# Designing a minibinder for an archaeal protein-tyrosine-phosphatase

The target is a protein-tyrosine-phosphatase from Archaea.

Target sequence: MGKIGVLFVCYGNICRSPMAEFVFRKLLDEEGLADRFYVASAATSGDHIGDPVDSRAAAELRMHGISCEGKRGRRLKRSDFTDYDYIVGMDNRNMEYIRWTAPAEPTCEISMLMDHADGGEVADPYYTGDFGRTYRDVSRGCRALLDHIREEHPELMG

Starting binder sequence: QPLSPEEEKAYNKFQDLLFETKLKYKRMKKGEEDPKKVQEDLEEIERQKDKFPQLADIVEKLKRLVAQ

Predicted structure:
Amino acid sequence: MGKIGVLFVCYGNICRSPMAEFVFRKLLDEEGLADRFYVASAATSGDHIGDPVDSRAAAELRMHGISCEGKRGRRLKRSDFTDYDYIVGMDNRNMEYIRWTAPAEPTCEISMLMDHADGGEVADPYYTGDFGRTYRDVSRGCRALLDHIREEHPELMG
Amino acid sequence: QPLSPEEEKAYNKFQDLLFETKLKYKRMKKGEEDPKKVQEDLEEIERQKDKFPQLADIVEKLKRLVAQ
Repeated sequence: MGKIGVLFVCYGNICRSPMAEFVFRKLLDEEGLADRFYVASAATSGDHIGDPVDSRAAAELRMHGISCEGKRGRRLKRSDFTDYDYIVGMDNRNMEYIRWTAPAEPTCEISMLMDHADGGEVADPYYTGDFGRTYRDVSRGCRALLDHIREEHPELMG
Repeated sequence: QPLSPEEEKAYNKFQDLLFETKLKYKRMKKGEEDPKKVQEDLEEIERQKDKFPQLADIVEKLKRLVAQ
């Protein structure tokens, strides 16, 4: 196989984690690494299963040349902890849920996105209304995450 | 054997119940939640758990937490 799995997680899987998913995919394309990864996103809740990405998040992505067409919300499932190498939450409540549902000795690395960068949480734009801020935070975090993954996977340095 | 829409909805509601009960328990320990509400949730979890065997380890995790 040889691909690295990255799963982004937020409450609803309609704003933050889809933004992270598609920002990270674009970054991988720019770095020539797209075929070395599989990238997805999921929710801690069932509230938006089957829903498209929030139109405001999709509009923000489109302003940066990024399409999320076809993405539908889904809930984090137990097999994700085996199928993905990195599971990445957006805020402390996401992390609490992820660690709660994880197996006792997960084979994946579990982290909060901004811990790879300057710390803190990615605020929920559903409540802040600031999708531009969310995009900027997610972009910073995704770049830092890729740097972290490359350090752990030296074959990606070439 | 894929779950029907109704079974999937029930599965998701049981997952919600497990996590929300954990959060209620944390509030109860701080004096911010009625212990009867936590006990009601635990009794409901016990009634439903055999319907969701893939979540058995989470049910046991919750039981160990509240037994402390």

Every structure and binding outcome here comes from computation rather than from experiment.

## The middle of binder helix 1

Does swapping the binder's Phe19 to Leu enhance binding to the target? No, it greatly reduces predicted binding. Phe19 lies against the target's Arg93, Glu96, Tyr97 and Trp100, whereas the leucine variant cannot be placed reliably. Leucine is also hydrophobic, but probably lacks the broad, flat face that suits this aromatic patch. The starting sequence remains the working design.

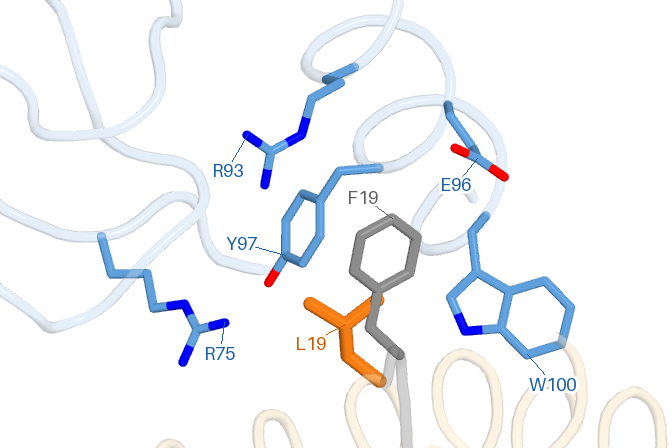
Binder Phe19 to Leu near target Arg75, Arg93, Glu96, Tyr97 and Trp100, with the old side chain gray, the new one orange and target residues blue. Only one of the repeated predictions is pictured each time, with dashes for its possible hydrogen bonds; the discussion ignores those that don't recur across predictions.

Would a binder with Leu18 to His and Phe19 to Lys be a stronger or a weaker candidate? Much weaker, the prediction suggests. Before the swaps, Leu18 only grazes the target's Trp100 while Phe19 covers the aromatic patch; afterward, no dependable complex emerges. A charged, flexible lysine may be a poor substitute for the ring, though the histidine could contribute too.

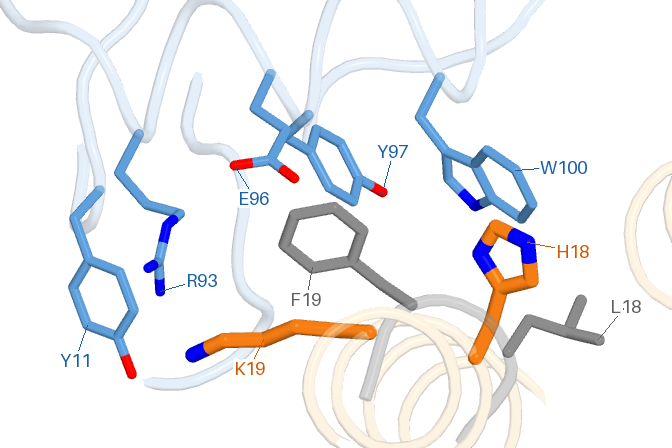
Binder Leu18 to His and Phe19 to Lys, overlaid on the earlier design's pose, near target Arg93, Glu96, Tyr97 and Trp100.

Is binding preserved when the binder carries Phe19 to Ile and Lys26 to Gln? No, it is predicted to fall sharply. The swaps remove both the ring and the positive charge that pairs Lys26 with the target's Glu96, and the binder's placement becomes uncertain. Either loss could matter.

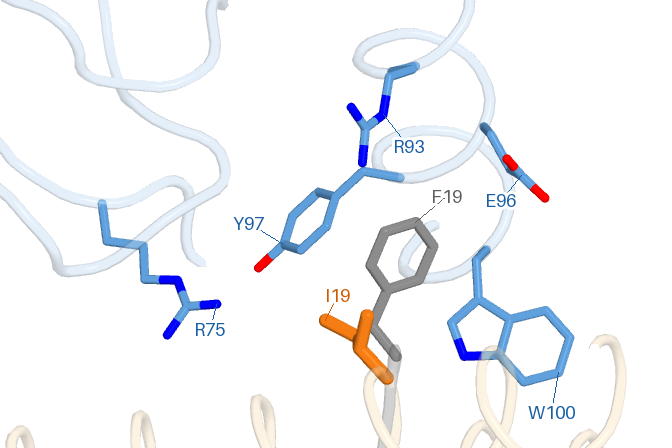
Binder Phe19 to Ile near target Arg75, Arg93, Glu96, Tyr97 and Trp100.

Does swapping the binder's Gln15 to Trp weaken the interaction? Yes, the modelled interaction is far weaker. Gln15, a helical turn from Phe19, forms a hydrogen bond with the target's Tyr97. With tryptophan there is no convincing bound arrangement, perhaps because its bulk crowds a site suited to a smaller polar group.

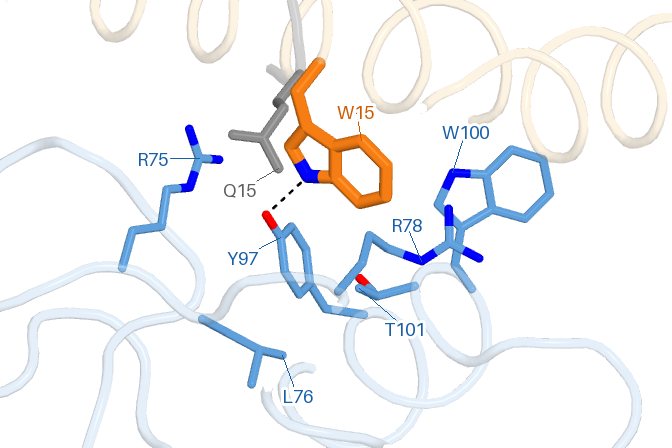
Binder Gln15 to Trp near target Arg75, Arg78, Tyr97, Trp100 and Thr101.

## Binder helices 1 and 3 around target Trp100

Is binding increased, decreased or unchanged by swapping Ile58 to His in binder helix 3? Decreased by a wide margin, according to the prediction. Ile58 rests against the target's Trp100 and Thr101, and the histidine variant has no well-defined position on the target. A polar ring may fit here less well than an aliphatic chain. None of the swaps so far is kept.

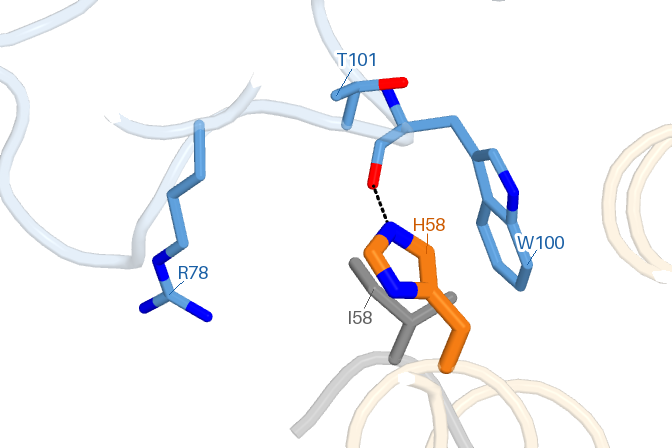
Binder Ile58 to His near target Arg78, Trp100 and Thr101.

Does combining Phe19 to Trp with Ile58 to Leu in the binder enhance binding? Yes, predicted binding improves, and this variant becomes the working design. Trp19 meets the target's Arg93, Glu96, Tyr97 and Trp100, just as phenylalanine does. Leu58 retains the contacts with target Trp100 and Thr101 and also reaches Arg78.

Meanwhile, binder Asn12 loses its backbone hydrogen bond to target Arg75, and binder Leu23 leaves target Arg93. A larger ring and a differently branched chain plausibly fit more closely around Trp100, but neither swap can be credited alone.

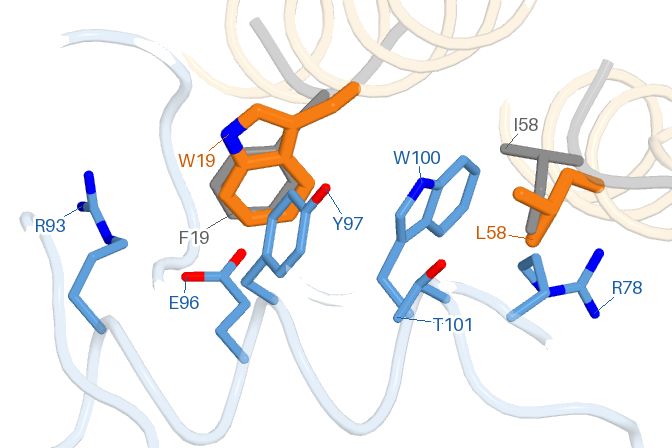
Binder Phe19 to Trp and Ile58 to Leu near target Arg78, Arg93, Glu96, Tyr97, Trp100 and Thr101.

Would Trp19 to Tyr with Leu62 to Val make the binder a stronger or a weaker candidate? Far weaker, as modelled. Tyr19 still touches the target's Tyr97 and Trp100 but gives up Arg93 and Glu96. In helix 3, Val62 contacts target Trp100 as leucine does, while binder Lys61 loses a hydrogen bond to the backbone of target Arg99. Shrinking both side chains may loosen the fit.

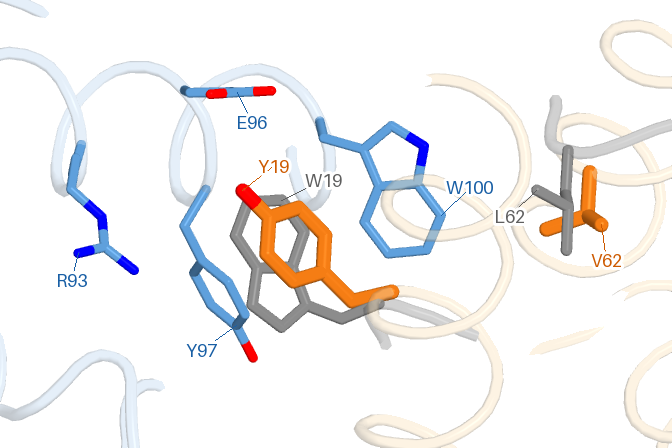
Binder Trp19 to Tyr and Leu62 to Val near target Arg93, Glu96, Tyr97 and Trp100.

Is binding preserved with Leu18 to Ile and Trp19 to Phe in the binder? No, a large drop is predicted. Position 18 stays at the fringe of the target's Trp100, and Phe19 keeps target Glu96, Tyr97 and Trp100 but misses Arg93. Binder Asn12 regains its backbone hydrogen bond to target Arg75, while binder Gln54 loses one to target Arg78. This is consistent with a preference for tryptophan at 19, although isoleucine, which suits helices less well than leucine, may share the blame.

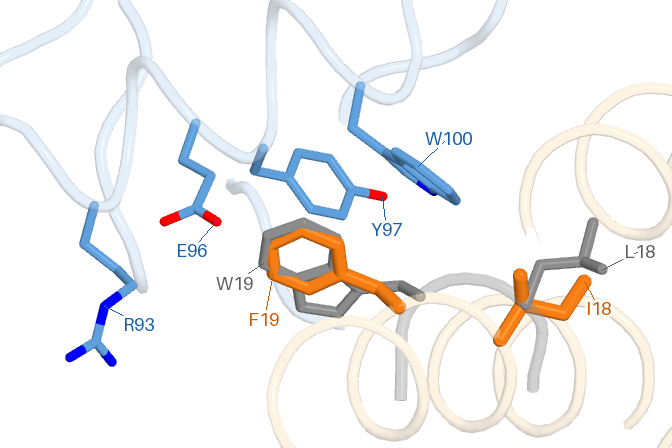
Binder Leu18 to Ile and Trp19 to Phe near target Arg93, Glu96, Tyr97 and Trp100.

Does swapping the binder's Leu58 to Asp weaken the interaction? Yes, the computed interaction weakens greatly. Asp58 trades leucine's packing against target Arg78, Trp100 and Thr101 for a salt bridge with Arg78. That arginine loses its bonds to binder Asp57 and Gln54, and binder Trp19 parts from target Arg93.

New contacts from binder Asn12 to target Ile49 and Arg75, and from binder Gln15 to Arg75, do not compensate. The aspartate appears to take over its neighbor's salt bridge at the cost of hydrophobic contact.

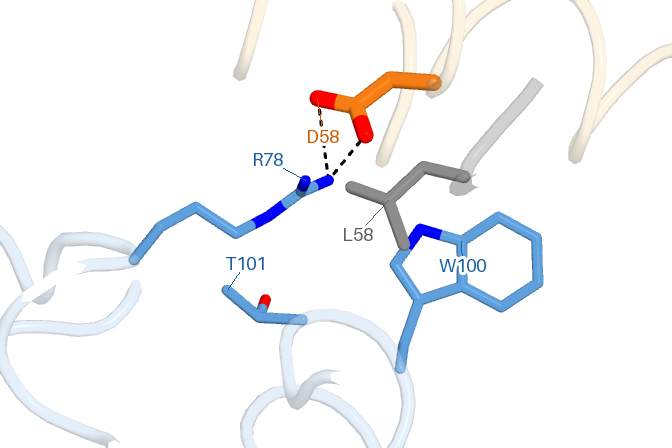
Binder Leu58 to Asp near target Arg78, Trp100 and Thr101.

Do Leu58 to Tyr and Lys61 to Met in the binder leave binding increased, decreased or unchanged? Predicted binding is heavily decreased. In the working design, Leu58 nestles against target Arg78, Trp100 and Thr101, while Lys61 lies along Trp100 and hydrogen bonds to the backbone of target Arg99 and Trp100. The variant yields no trustworthy complex. Tyrosine may be too bulky, and methionine cannot donate those hydrogen bonds.

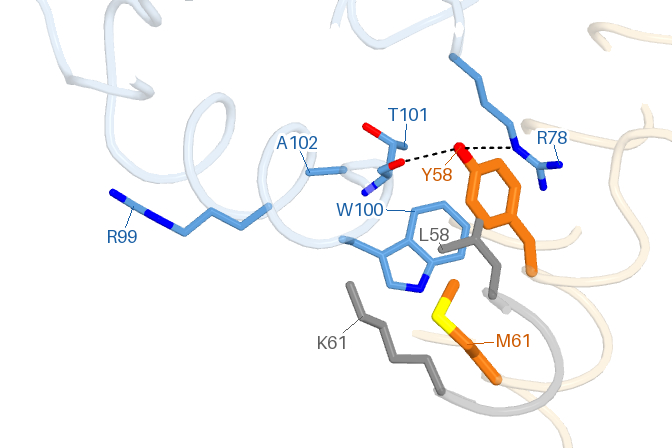
Binder Leu58 to Tyr and Lys61 to Met near target Arg78, Arg99, Trp100 and Thr101.

Does pairing Asp16 to Glu with Leu58 to Arg in the binder enhance binding? No, binding is expected to be much reduced. Asp16, in helix 1, forms a salt bridge with the target's Arg75, and glutamate keeps that charge on a longer chain. Arg58 replaces leucine's hydrophobic contact with a positive charge near target Arg78. Repulsion is plausible, but the variant's placement is too uncertain to show it.

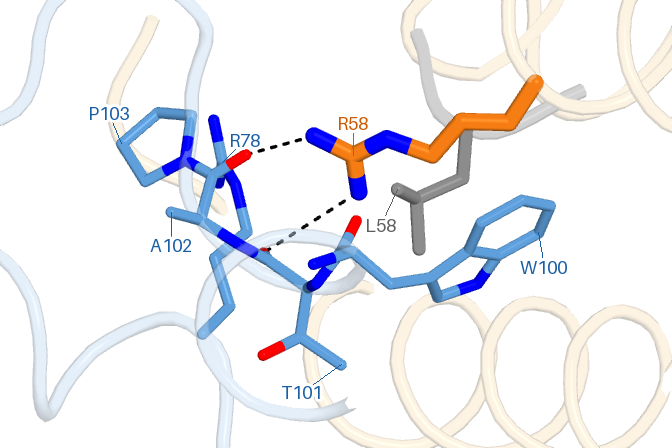
Binder Leu58 to Arg near target Arg78, Trp100 and Thr101.

Would the binder be a stronger or a weaker candidate with Leu62 to Phe? Much weaker, the prediction indicates. Both side chains sit against the target's Trp100, and the only contact lost is the backbone hydrogen bond from binder Gln54 to target Arg78. The contacts do not explain so large a drop. The working design still differs from the start only by Trp19 and Leu58.

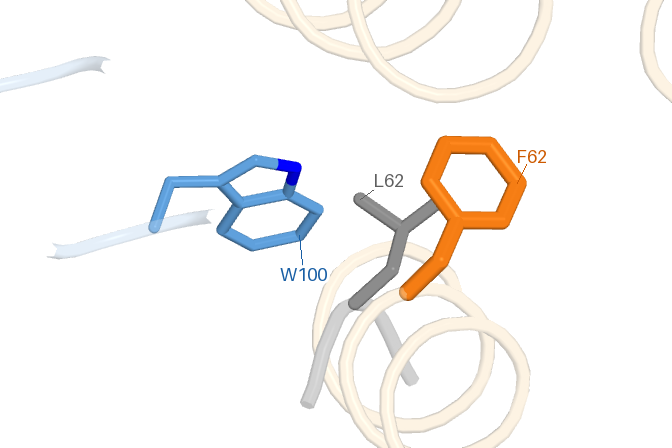
Binder Leu62 to Phe beside target Trp100.

## The charged rim: target Glu96, Arg75 and Arg78

Is binding preserved after swapping Lys22 to Asn in binder helix 1? No, predicted binding is reduced. Lys22 forms a salt bridge with the target's Glu96 and leans on Trp100, while the shorter Asn22 keeps only the Trp100 contact. Binder Trp19 also loses target Arg93, and binder Lys61 its bond to the target's Arg99 backbone. The cost could come from losing lysine's charge, its long hydrocarbon stem, or both.

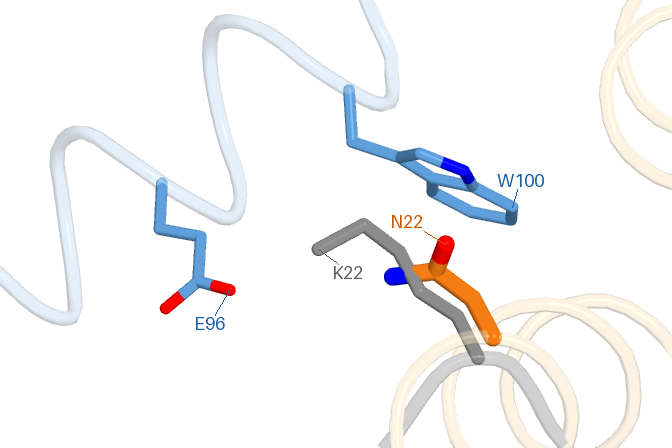
Binder Lys22 to Asn near target Glu96 and Trp100.

Do Leu18 to Met and Lys22 to Leu in the binder weaken the interaction? No, the modelled interaction is essentially unaffected. Leu22 gives up the salt bridge to target Glu96 but stays on Trp100, which Met18 now contacts more fully. Binder Asn12 gains contact with target Ile49 and a backbone hydrogen bond to Arg75, while binder Gln54 loses its bond to target Arg78. Added nonpolar contact may offset the missing charge. Neither swap is carried forward.

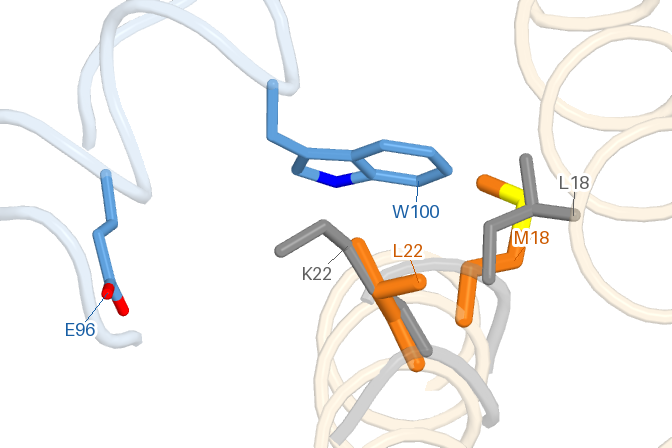
Binder Leu18 to Met and Lys22 to Leu near target Glu96 and Trp100.

Is binding increased, decreased or unchanged by swapping the binder's Gln15 to Asp? Increased, in the prediction, so Asp15 joins the working design. Before the swap, Gln15 hydrogen bonds to the target's Thr101, rather than to Tyr97 as at the start. Asp15 bonds to Tyr97 and forms a salt bridge with target Arg75.

Binder Asn12 also recovers its backbone hydrogen bond to Arg75, though binder Lys61 loses its bond to target Arg99. A short acidic side chain seems well suited to engaging the arginine and the tyrosine together.

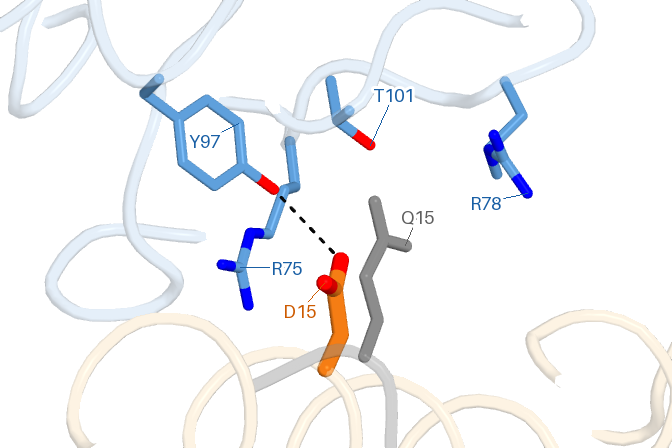
Binder Gln15 to Asp near target Arg75, Arg78, Tyr97 and Thr101.

Does combining Lys22 to Gly with Asp57 to Ser in the binder enhance binding? No, computed binding falls steeply. The swaps remove the charges that pair helix 1 with target Glu96 and helix 3 with target Arg78, along with lysine's stem against target Trp100. No reliable bound structure results. Glycine may also destabilize the helix, but these effects cannot be separated.

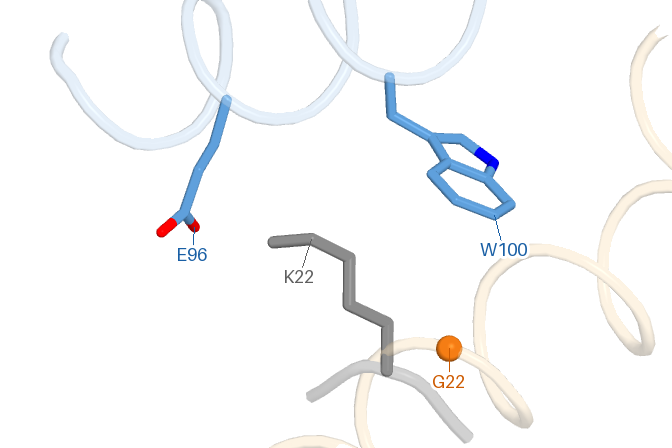
Binder Lys22 to Gly near target Glu96 and Trp100.

Would Asn12 to Leu with Lys22 to Met make the binder a stronger or a weaker candidate? Stronger, the prediction suggests, and both swaps enter the working design. In helix 1, Leu12 rests against the target's Arg75 in place of asparagine's backbone hydrogen bond. Met22 loses the salt bridge but lies against both Glu96 and Trp100 of the target, and binder Lys61 regains its bond to the target's Arg99 backbone.

Charged residues have hydrocarbon segments too, and packing against them may be worth more here than the polar bonds given up. How the gain divides between the swaps is unknown.

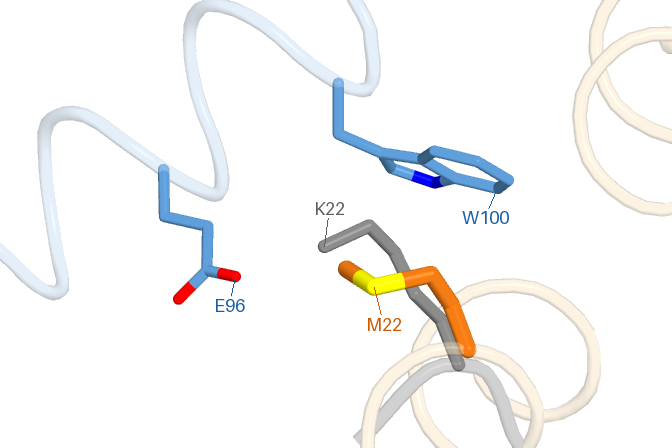
Binder Lys22 to Met near target Glu96 and Trp100.

## The target backbone at Arg99 and Trp100

Is binding preserved when the binder carries Leu23 to Thr and Lys61 to Tyr? No, it is predicted to be far weaker, and the working design stands. Leu23, in helix 1, only brushes the target's Glu96, whereas Lys61 lies along target Trp100 and hydrogen bonds to the backbone there and at Arg99. The variant cannot be positioned with any certainty. Losing lysine's flexible reach and amino group is the likelier cause, though neither swap is tested alone.

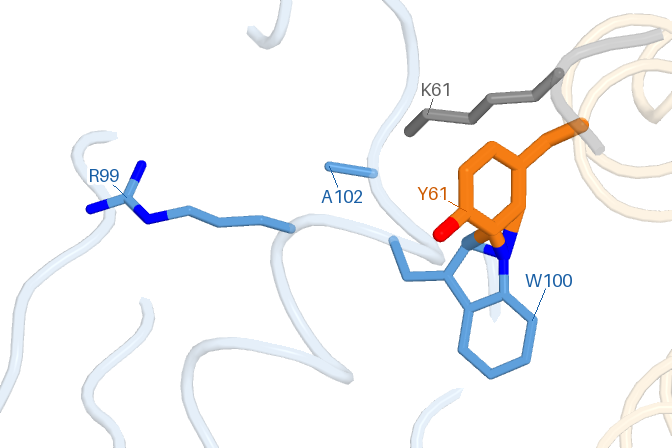
Binder Lys61 to Tyr near target Arg99, Trp100 and Ala102.

## The interface as a whole

The best design overall carries Asn12 to Leu, Gln15 to Asp, Phe19 to Trp, Lys22 to Met and Ile58 to Leu. It is predicted to bind far better than the starting binder, and its interface is modelled with confidence.

Final binder sequence: QPLSPEEEKAYLKFDDLLWETMLKYKRMKKGEEDPKKVQEDLEEIERQKDKFPQLADLVEKLKRLVAQ

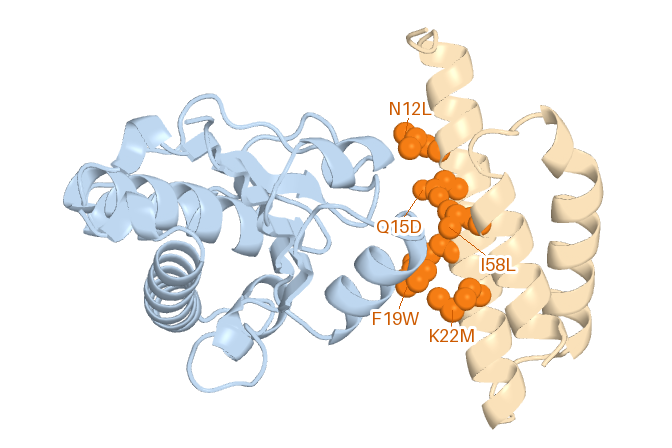
The whole final complex, with the target pale blue, the binder pale orange and the side chains that differ from the start as orange spheres.

The predictions favor a binder that surrounds the target's Trp100 with well-fitted nonpolar side chains from helices 1 and 3. Binder position 19 does best with a large aromatic ring, tryptophan, which also covers target Glu96 and Tyr97. Leucine suits binder positions 58 and 62. Position 22 seems to need a substantial nonpolar stretch more than a charge, with methionine in the best design.

Around that core, the predictions favor complementary charges: binder Asp15 and Asp16 for target Arg75, binder Asp57 for target Arg78, and binder Lys26 for target Glu96. Binder Leu12 adds packing against Arg75, and binder Lys61 holds the target backbone at Arg99 and Trp100. Of these positions, only 15 is tested on its own, so the others are less certain.

The predictions argue against a smaller or nonaromatic residue at binder position 19, a polar or charged one at 58, a bulky ring at 15 or 62, and a short polar residue or glycine at 22. Variants that replace Lys26, Asp57 or Lys61 also fare poorly, always alongside another swap.